# Substitutions in a minibinder against HndA

The target was the bacterial NADP-reducing hydrogenase subunit HndA.

Target sequence: MVNQEIKEKIMGIIEKYQREKEKLVMILLEVQKLTDRNYIDMEWAKLIAEELKIPYTKVYDVITFYSMFSIKPRGKYVIEICKSAPCHVNKSKDVVKEFEEILNIKMGETTPDNLFTLQYTSCIGACDVAPAIKIGEKVYGNLNKEKIQQIVMDYRNNSI

Starting binder: GSNERMLEKIRKKFEEVDPDDEYSVEEVFSLIMYMMMMMDMSKNEIRELLKIVRELREKVKNAKNLSEEIKKMHLETIEKMEKKLKAELAQ

Predicted starting complex, target first:
Amino acid sequence: MVNQEIKEKIMGIIEKYQREKEKLVMILLEVQKLTDRNYIDMEWAKLIAEELKIPYTKVYDVITFYSMFSIKPRGKYVIEICKSAPCHVNKSKDVVKEFEEILNIKMGETTPDNLFTLQYTSCIGACDVAPAIKIGEKVYGNLNKEKIQQIVMDYRNNSI
Amino acid sequence: GSNERMLEKIRKKFEEVDPDDEYSVEEVFSLIMYMMMMMDMSKNEIRELLKIVRELREKVKNAKNLSEEIKKMHLETIEKMEKKLKAELAQ
């Protein structure tokens, strides 16, 4: 069941694209940004499928095909840690451990306050400043425990 | 509608694409994904779509005013499209 406020926003987005089926990806991209959770709820996908007269399974296939979409709620700040071996894999493991300890979650999880999600990503092009992470458009390099703590603290303070 | 009309829409949007504009590229992606996932394509239609996907890759590779992150995400999406179309062509 879709919250009425969210439903009205989804309907507005669908009408913005003139209910055109071939605009499904554009509709989904905007819908994913409706909340700070950066995901597409299953009930939202069902509503979109119903309104566009597309089988739900086809909408689900599109969502799972395009890696920019997520069906699981993510944190407001998605911390992306490079998995690539050329970027000093052992140092990346240390970074993962530090974030897991500071945030008290495991890789792939979201903090209980819904502020942070930890996830792996493809190479972020910052091998010369490894160990590095990305949050949104920002790259943070030459990471150590102190810098990681400061990054987390800065983002927590800005979430108010 | 017919597959030919969708291919024509894709060609037209592709001719207008600005590879330095994230939204412009995503509009082309939306039409291509719709055809790939919602329509039954003949082998000739798959080959035509593959040509467009390959040309789109070259345009995105040569983009000069797009962040490396967005460029990389677009190229990854293009690679997935190409792999899917090749797999369908081999059936």

Every structure and binding effect described here was predicted by computation, not measured.

## Round 1: p.Tyr34Gln and p.Glu69Ser

The p.Tyr34Gln/p.Glu69Ser variant was predicted to bind far less tightly than the starting design. Binder Tyr34, in helix 2, had rested against target Lys21 and Glu22, while binder Glu69, in helix 4, had formed a salt bridge with target Lys134. The variant could not be placed reliably, perhaps for want of the ring, the charge or both.

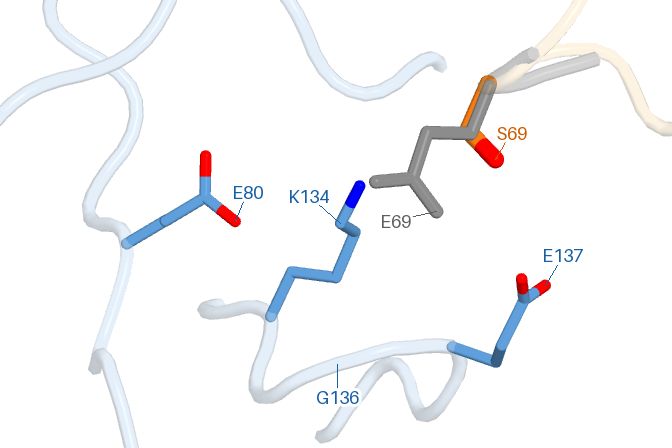
Overlay of p.Glu69Ser on the earlier pose near target Glu80, Lys134 and Glu137, with the old side chain gray, the new one orange and target residues blue. The close-ups each come from a single predicted structure, whose polar contacts are dashed; the text goes by what most predictions agree on, which may be fewer bonds.

## Round 2: p.Tyr23Glu and p.Met33Phe

With p.Tyr23Glu and p.Met33Phe, the modelled grip on the target was much looser. In binder helix 2, Tyr23 had touched target Met26, and Met33 had lain against target Val25, Phe65 and Tyr66. No dependable pose emerged. Glutamate is a poor partner for methionine, and a rigid phenyl ring may not have fitted where a flexible chain did.

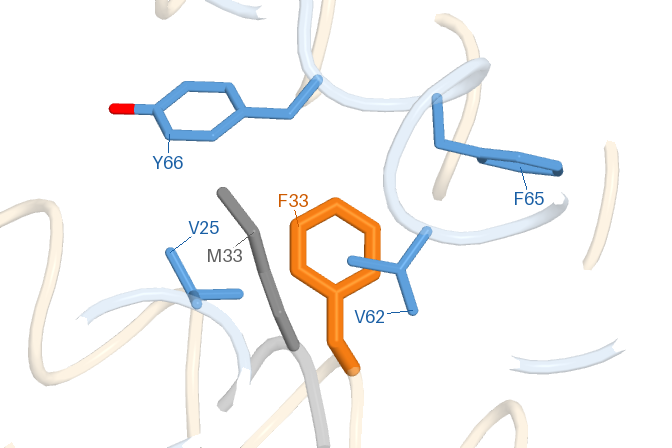
Binder p.Met33Phe with target Val25, Val62, Phe65 and Tyr66.

## Round 3: p.Glu26Gln and p.Ser30Thr

Per the model, p.Glu26Gln with p.Ser30Thr probably impaired recognition severely. Binder Glu26 had contacted target Met26 and Leu29, and binder Ser30, one turn along helix 2, had hydrogen-bonded to the backbone of target Glu22. The variant's position was uncertain. Threonine's extra methyl group could have crowded that close approach.

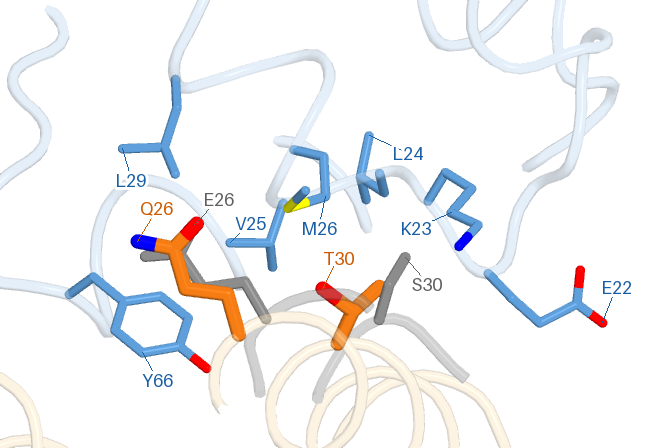
Binder p.Ser30Thr and p.Glu26Gln with target Glu22, Val25, Met26 and Leu29.

## Round 4: p.Glu22Tyr and p.Tyr23Trp

On this prediction, p.Glu22Tyr with p.Tyr23Trp would make binding far weaker. Binder Glu22 had only grazed target Met68, while neighbouring Tyr23 had leaned on target Met26. Two larger aromatics may have been too much for this end of helix 2, but no trustworthy pose was available to show a clash.

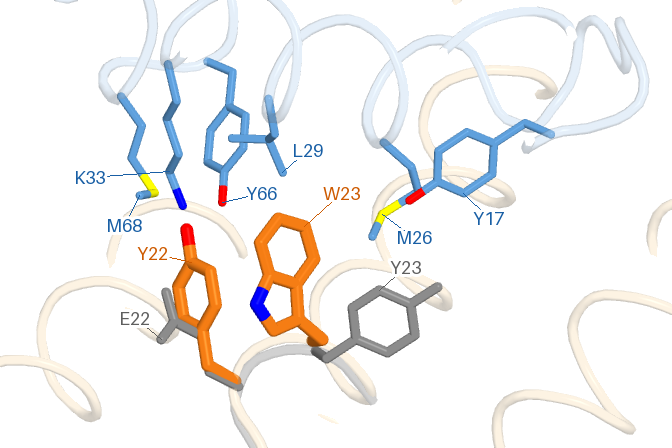
Overlay of p.Tyr23Trp and p.Glu22Tyr on the earlier pose, near target Met26, Leu29 and Met68.

## Round 5: p.Met33Tyr and p.Met36Pro

The p.Met33Tyr/p.Met36Pro variant was expected to bind far less tightly than the starting design. Both binder methionines had touched target Phe65, and the variant found no convincing placement. Proline lacks the backbone NH that a helix needs, so it may have distorted helix 2, whatever the new ring at 33 did.

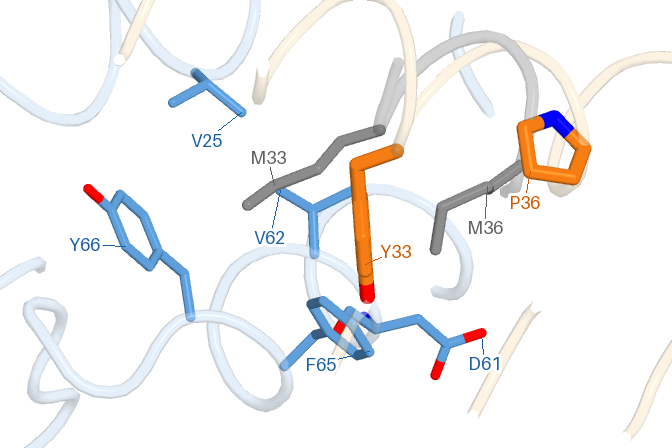
Overlay of p.Met33Tyr and p.Met36Pro on the earlier pose, near target Val25, Phe65 and Tyr66.

## Round 6: p.Lys72Trp and p.Thr77Val

With p.Lys72Trp and p.Thr77Val, the predicted grip was looser than before. In binder helix 4, Trp72 traded lysine's hydrogen bond to the target Cys123 backbone for broad contact that included target Cys82, Ile133 and Val139. Binder Val77 still touched target Tyr66, but the salt bridge from binder Glu69 to target Lys134 disappeared. The added nonpolar contact apparently did not repay the polar losses.

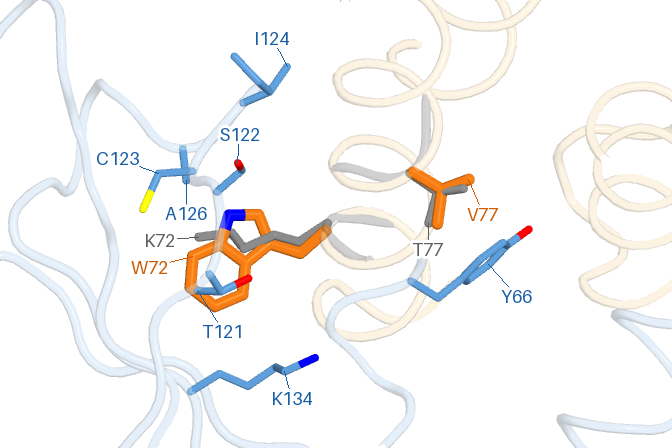
Binder p.Lys72Trp and p.Thr77Val near target Tyr66, Cys123 and Lys134, with the old binder laid onto the new pose.

## Round 7: p.Met33Ile and p.Thr77Gln

Per the model, p.Met33Ile with p.Thr77Gln probably enhanced recognition. Binder Ile33 kept methionine's contacts with target Val25, Phe65 and Tyr66. Binder Gln77 stayed against target Tyr66, and its longer, amide-tipped side chain allowed new hydrogen bonds to the backbone and side chain of target Ser67. These plausibly outweighed the bond lost between binder Ser30 and target Glu22, although neither substitution was tested alone. Both were carried forward.

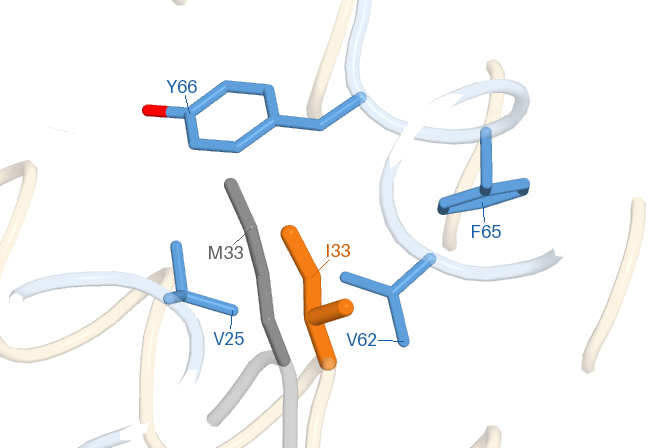
Binder p.Met33Ile with target Val25, Val62, Phe65 and Tyr66.

## Round 8: p.Glu69Leu and p.Lys80Tyr

On this prediction, p.Glu69Leu with p.Lys80Tyr would make binding much weaker than in the best design so far. Binder Leu69 gave up the salt bridge to target Lys134 for packing that included target Cys123, Ile133 and Val139. Binder Tyr80 still touched target Phe65 but lacked lysine's hydrogen bond to its backbone, and binder Gln77 lost its bond to the target Ser67 backbone. Helix 4 again seemed to need its polar contacts.

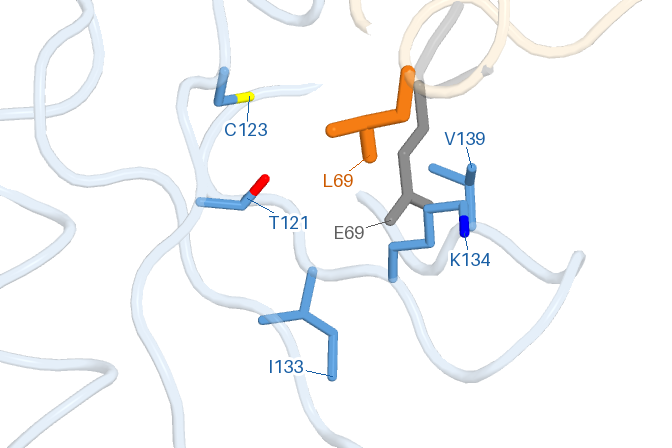
Binder p.Glu69Leu near target Cys123, Ile133, Lys134 and Val139, with the old binder laid onto the new pose.

## Round 9: p.Glu26Gln and p.Met37Ala

The p.Glu26Gln/p.Met37Ala variant was predicted to bind more tightly than the best design so far, and both substitutions were kept. Neutral binder Gln26 touched target Met26 as well as Leu29. Binder Ala37 shed methionine's contacts with target Asp61, Val62 and Phe65, but its backbone hydrogen-bonded to target Lys58. Binder Ser30 regained its bond to target Glu22, and binder Glu76 gained one to target Ser67, so the smaller residue may have let the binder reseat. With Gln26 tolerated here, Thr30 became the likelier cause of the round 3 result.

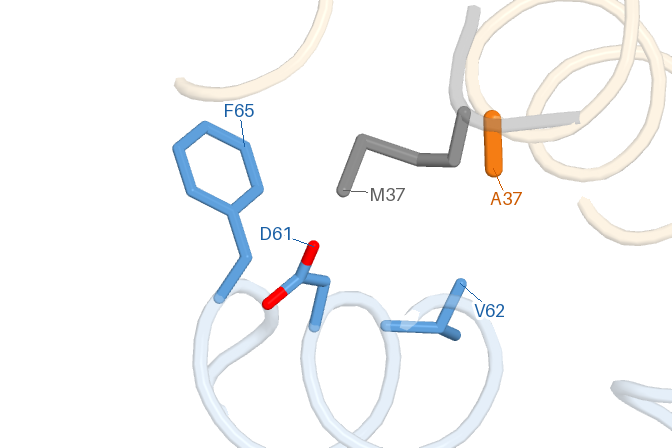
Binder p.Met37Ala with target Asp61, Val62 and Phe65.

## Round 10: p.Tyr34Asn and p.Gln77Tyr

With p.Tyr34Asn and p.Gln77Tyr, the computed grip was far looser, and the pose was unreliable. Binder Gln77 had by now been hydrogen-bonding to both target Ser67 and Met68, a network that tyrosine was unlikely to reproduce. Binder Asn34 also offered less surface than tyrosine to target Lys21 and Glu22.

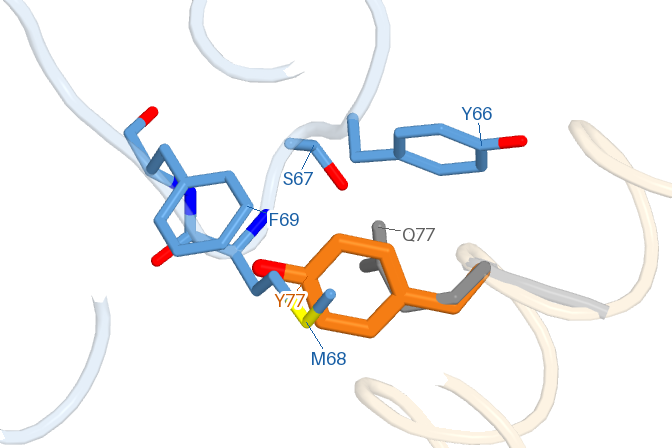
Overlay of p.Gln77Tyr on the earlier pose, near target Tyr66, Ser67 and Met68.

## Round 11: p.Gln26Lys and p.Tyr34Asn

Per the model, p.Gln26Lys with p.Tyr34Asn probably impaired recognition greatly, leaving no credible placement. Binder Lys26 brought a charge to a position facing nonpolar target Met26 and Leu29. Replacing binder Tyr34 had again coincided with a steep drop, suggesting that its ring mattered beside target Lys21 and Glu22.

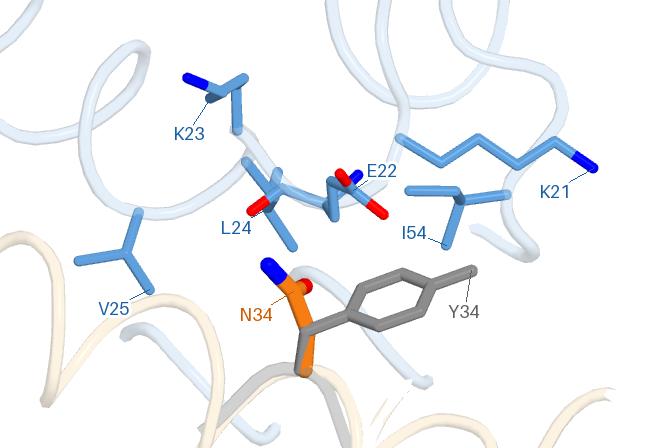
Overlay of p.Tyr34Asn on the earlier pose, near target Lys21 and Glu22.

## Round 12: p.Ile33Phe and p.Gln77Thr

On this prediction, p.Ile33Phe with p.Gln77Thr would weaken binding sharply. Binder Ile33 had nestled among target Val25, Val62 and Tyr66, where a ring may have been too bulky. Threonine at binder 77 had made no hydrogen bonds to target Ser67 in the starting design, and was probably too short. The variant's pose remained unresolved.

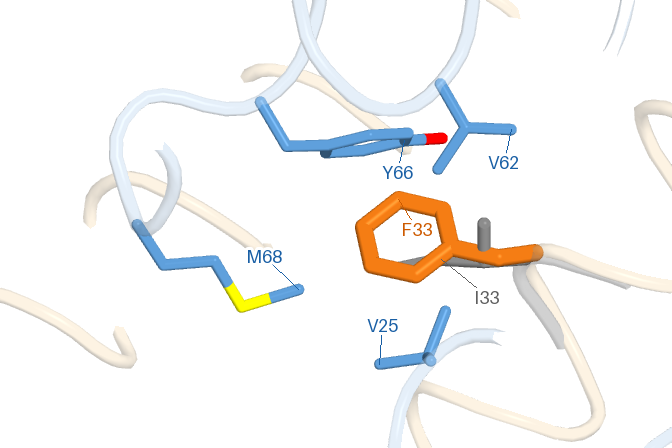
Overlay of p.Ile33Phe on the earlier pose, near target Val25, Val62 and Tyr66.

## Round 13: p.Lys9Glu and p.Ala37Leu

The p.Lys9Glu/p.Ala37Leu variant was expected to bind much less tightly than the best design so far. Reversing the charge at binder 9, in helix 1, removed the salt bridge to target Glu22 and left only a faint contact with target Lys23. Binder Leu37 reached target Val62 and Phe65, but the hydrogen bonds from binder Ser30 and Glu76 vanished. Either lost charge pairing or a shift caused by leucine could have been responsible.

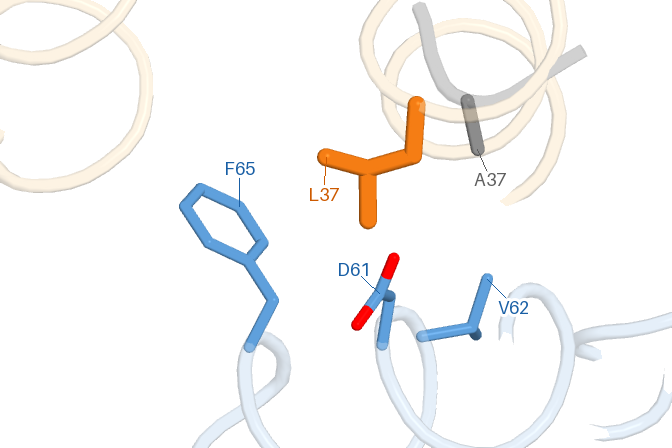
Binder p.Ala37Leu with target Asp61, Val62 and Phe65.

## Round 14: p.Lys9Arg and p.Ala37Ile

With p.Lys9Arg and p.Ala37Ile, the modelled grip was looser than before. Binder Arg9 paired with target Glu20 instead of Glu22, close to the like charge of target Lys23. Binder Ile37 added contacts with target Asp61, Val62 and Phe65, while binder Glu76 and Gln77 lost bonds to target Ser67 and Met68, respectively. Bulk at 37 again seemed to come at the expense of helix 4.

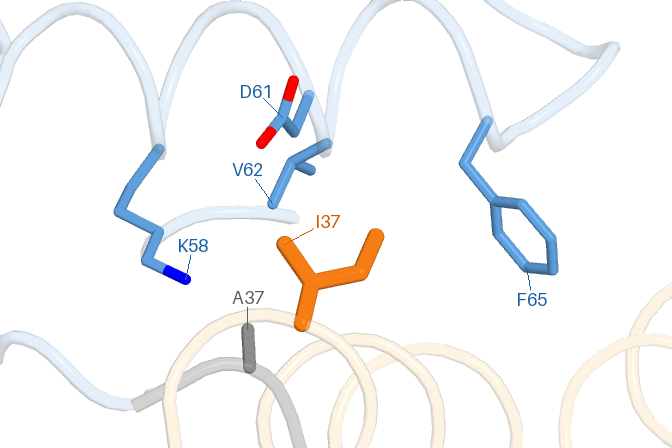
Binder p.Ala37Ile with target Lys58, Asp61, Val62 and Phe65.

## Round 15: p.Lys9Ile and p.Glu76Asn

Per the model, p.Lys9Ile with p.Glu76Asn probably did major harm to recognition. Binder Ile9 could not form lysine's salt bridge to target Glu22, and the shorter Asn76 may not have reached target Ser67 as glutamate had. Without a reliable pose, both explanations stayed tentative.

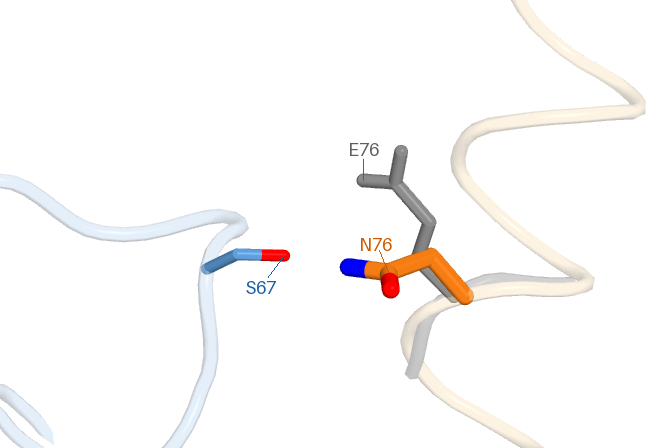
Overlay of p.Glu76Asn on the earlier pose, near target Ser67.

## Round 16: p.Ile33Tyr and p.Glu76Leu

On this prediction, p.Ile33Tyr with p.Glu76Leu would make binding far weaker, and the variant could not be positioned with any certainty. Binder Tyr33 may have overfilled the space among target Val25, Val62 and Tyr66. Binder Leu76 had no polar side-chain group to take over the hydrogen bond to target Ser67.

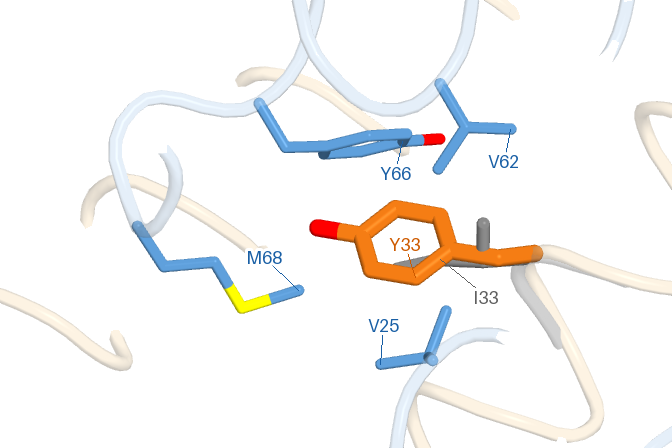
Overlay of p.Ile33Tyr on the earlier pose, near target Val25, Val62 and Tyr66.

## Round 17: p.Ile33Phe and p.Gln77Ile

The p.Ile33Phe/p.Gln77Ile variant was predicted to bind far less tightly than the best design so far. Binder Ile77 lacked the amide that had suited target Ser67 and Met68. Like every other variant with a ring at binder 33, this one had no dependable pose, consistent with limited room beside target Val25 and Tyr66.

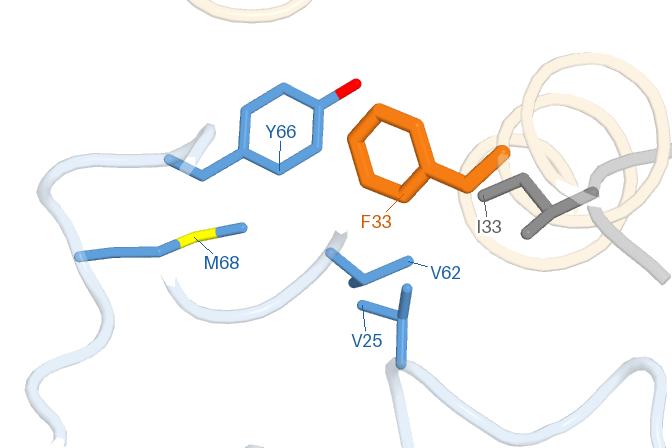
Binder p.Ile33Phe with target Val25, Val62, Tyr66 and Met68.

## What the predictions favored

The best design overall came from round 9 and carried p.Glu26Gln, p.Met33Ile, p.Met37Ala and p.Thr77Gln. Its interface was modelled with confidence, and its predicted binding was far stronger than that of the start.

Final binder: GSNERMLEKIRKKFEEVDPDDEYSVQEVFSLIIYMMAMMDMSKNEIRELLKIVRELREKVKNAKNLSEEIKKMHLEQIEKMEKKLKAELAQ

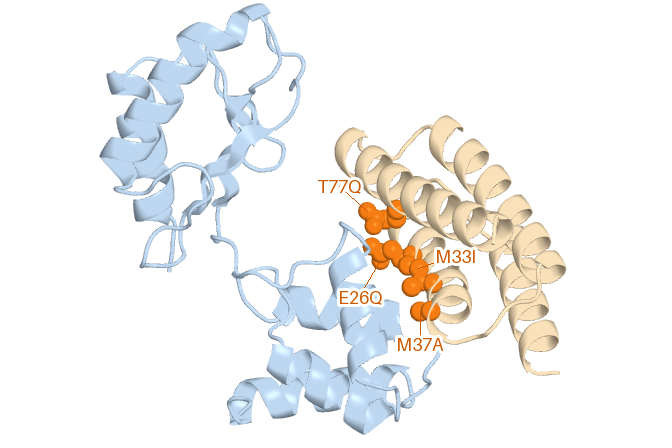
The final complex, with the target pale blue, the binder pale orange and side chains that differ from the start as orange spheres.

Because substitutions always came in pairs, each preference was an inference. On binder helix 2, the predictions favored neutral Gln26 against target Met26 and Leu29, small Ser30 at the target Glu22 backbone, aliphatic Ile33 among target Val25, Val62 and Tyr66, and small Ala37 near target Lys58. They also favored keeping binder Tyr23 on target Met26 and binder Tyr34 on target Lys21 and Glu22.

Elsewhere they favored long polar side chains: binder Lys9 paired with target Glu22, and binder Glu76, Gln77 and Lys80 hydrogen-bonded to the target stretch from Phe65 to Met68. They argued against rings at binder 33, bulk at 37, proline within helix 2 and exchanging the polar contacts of helix 4 for more hydrophobic packing.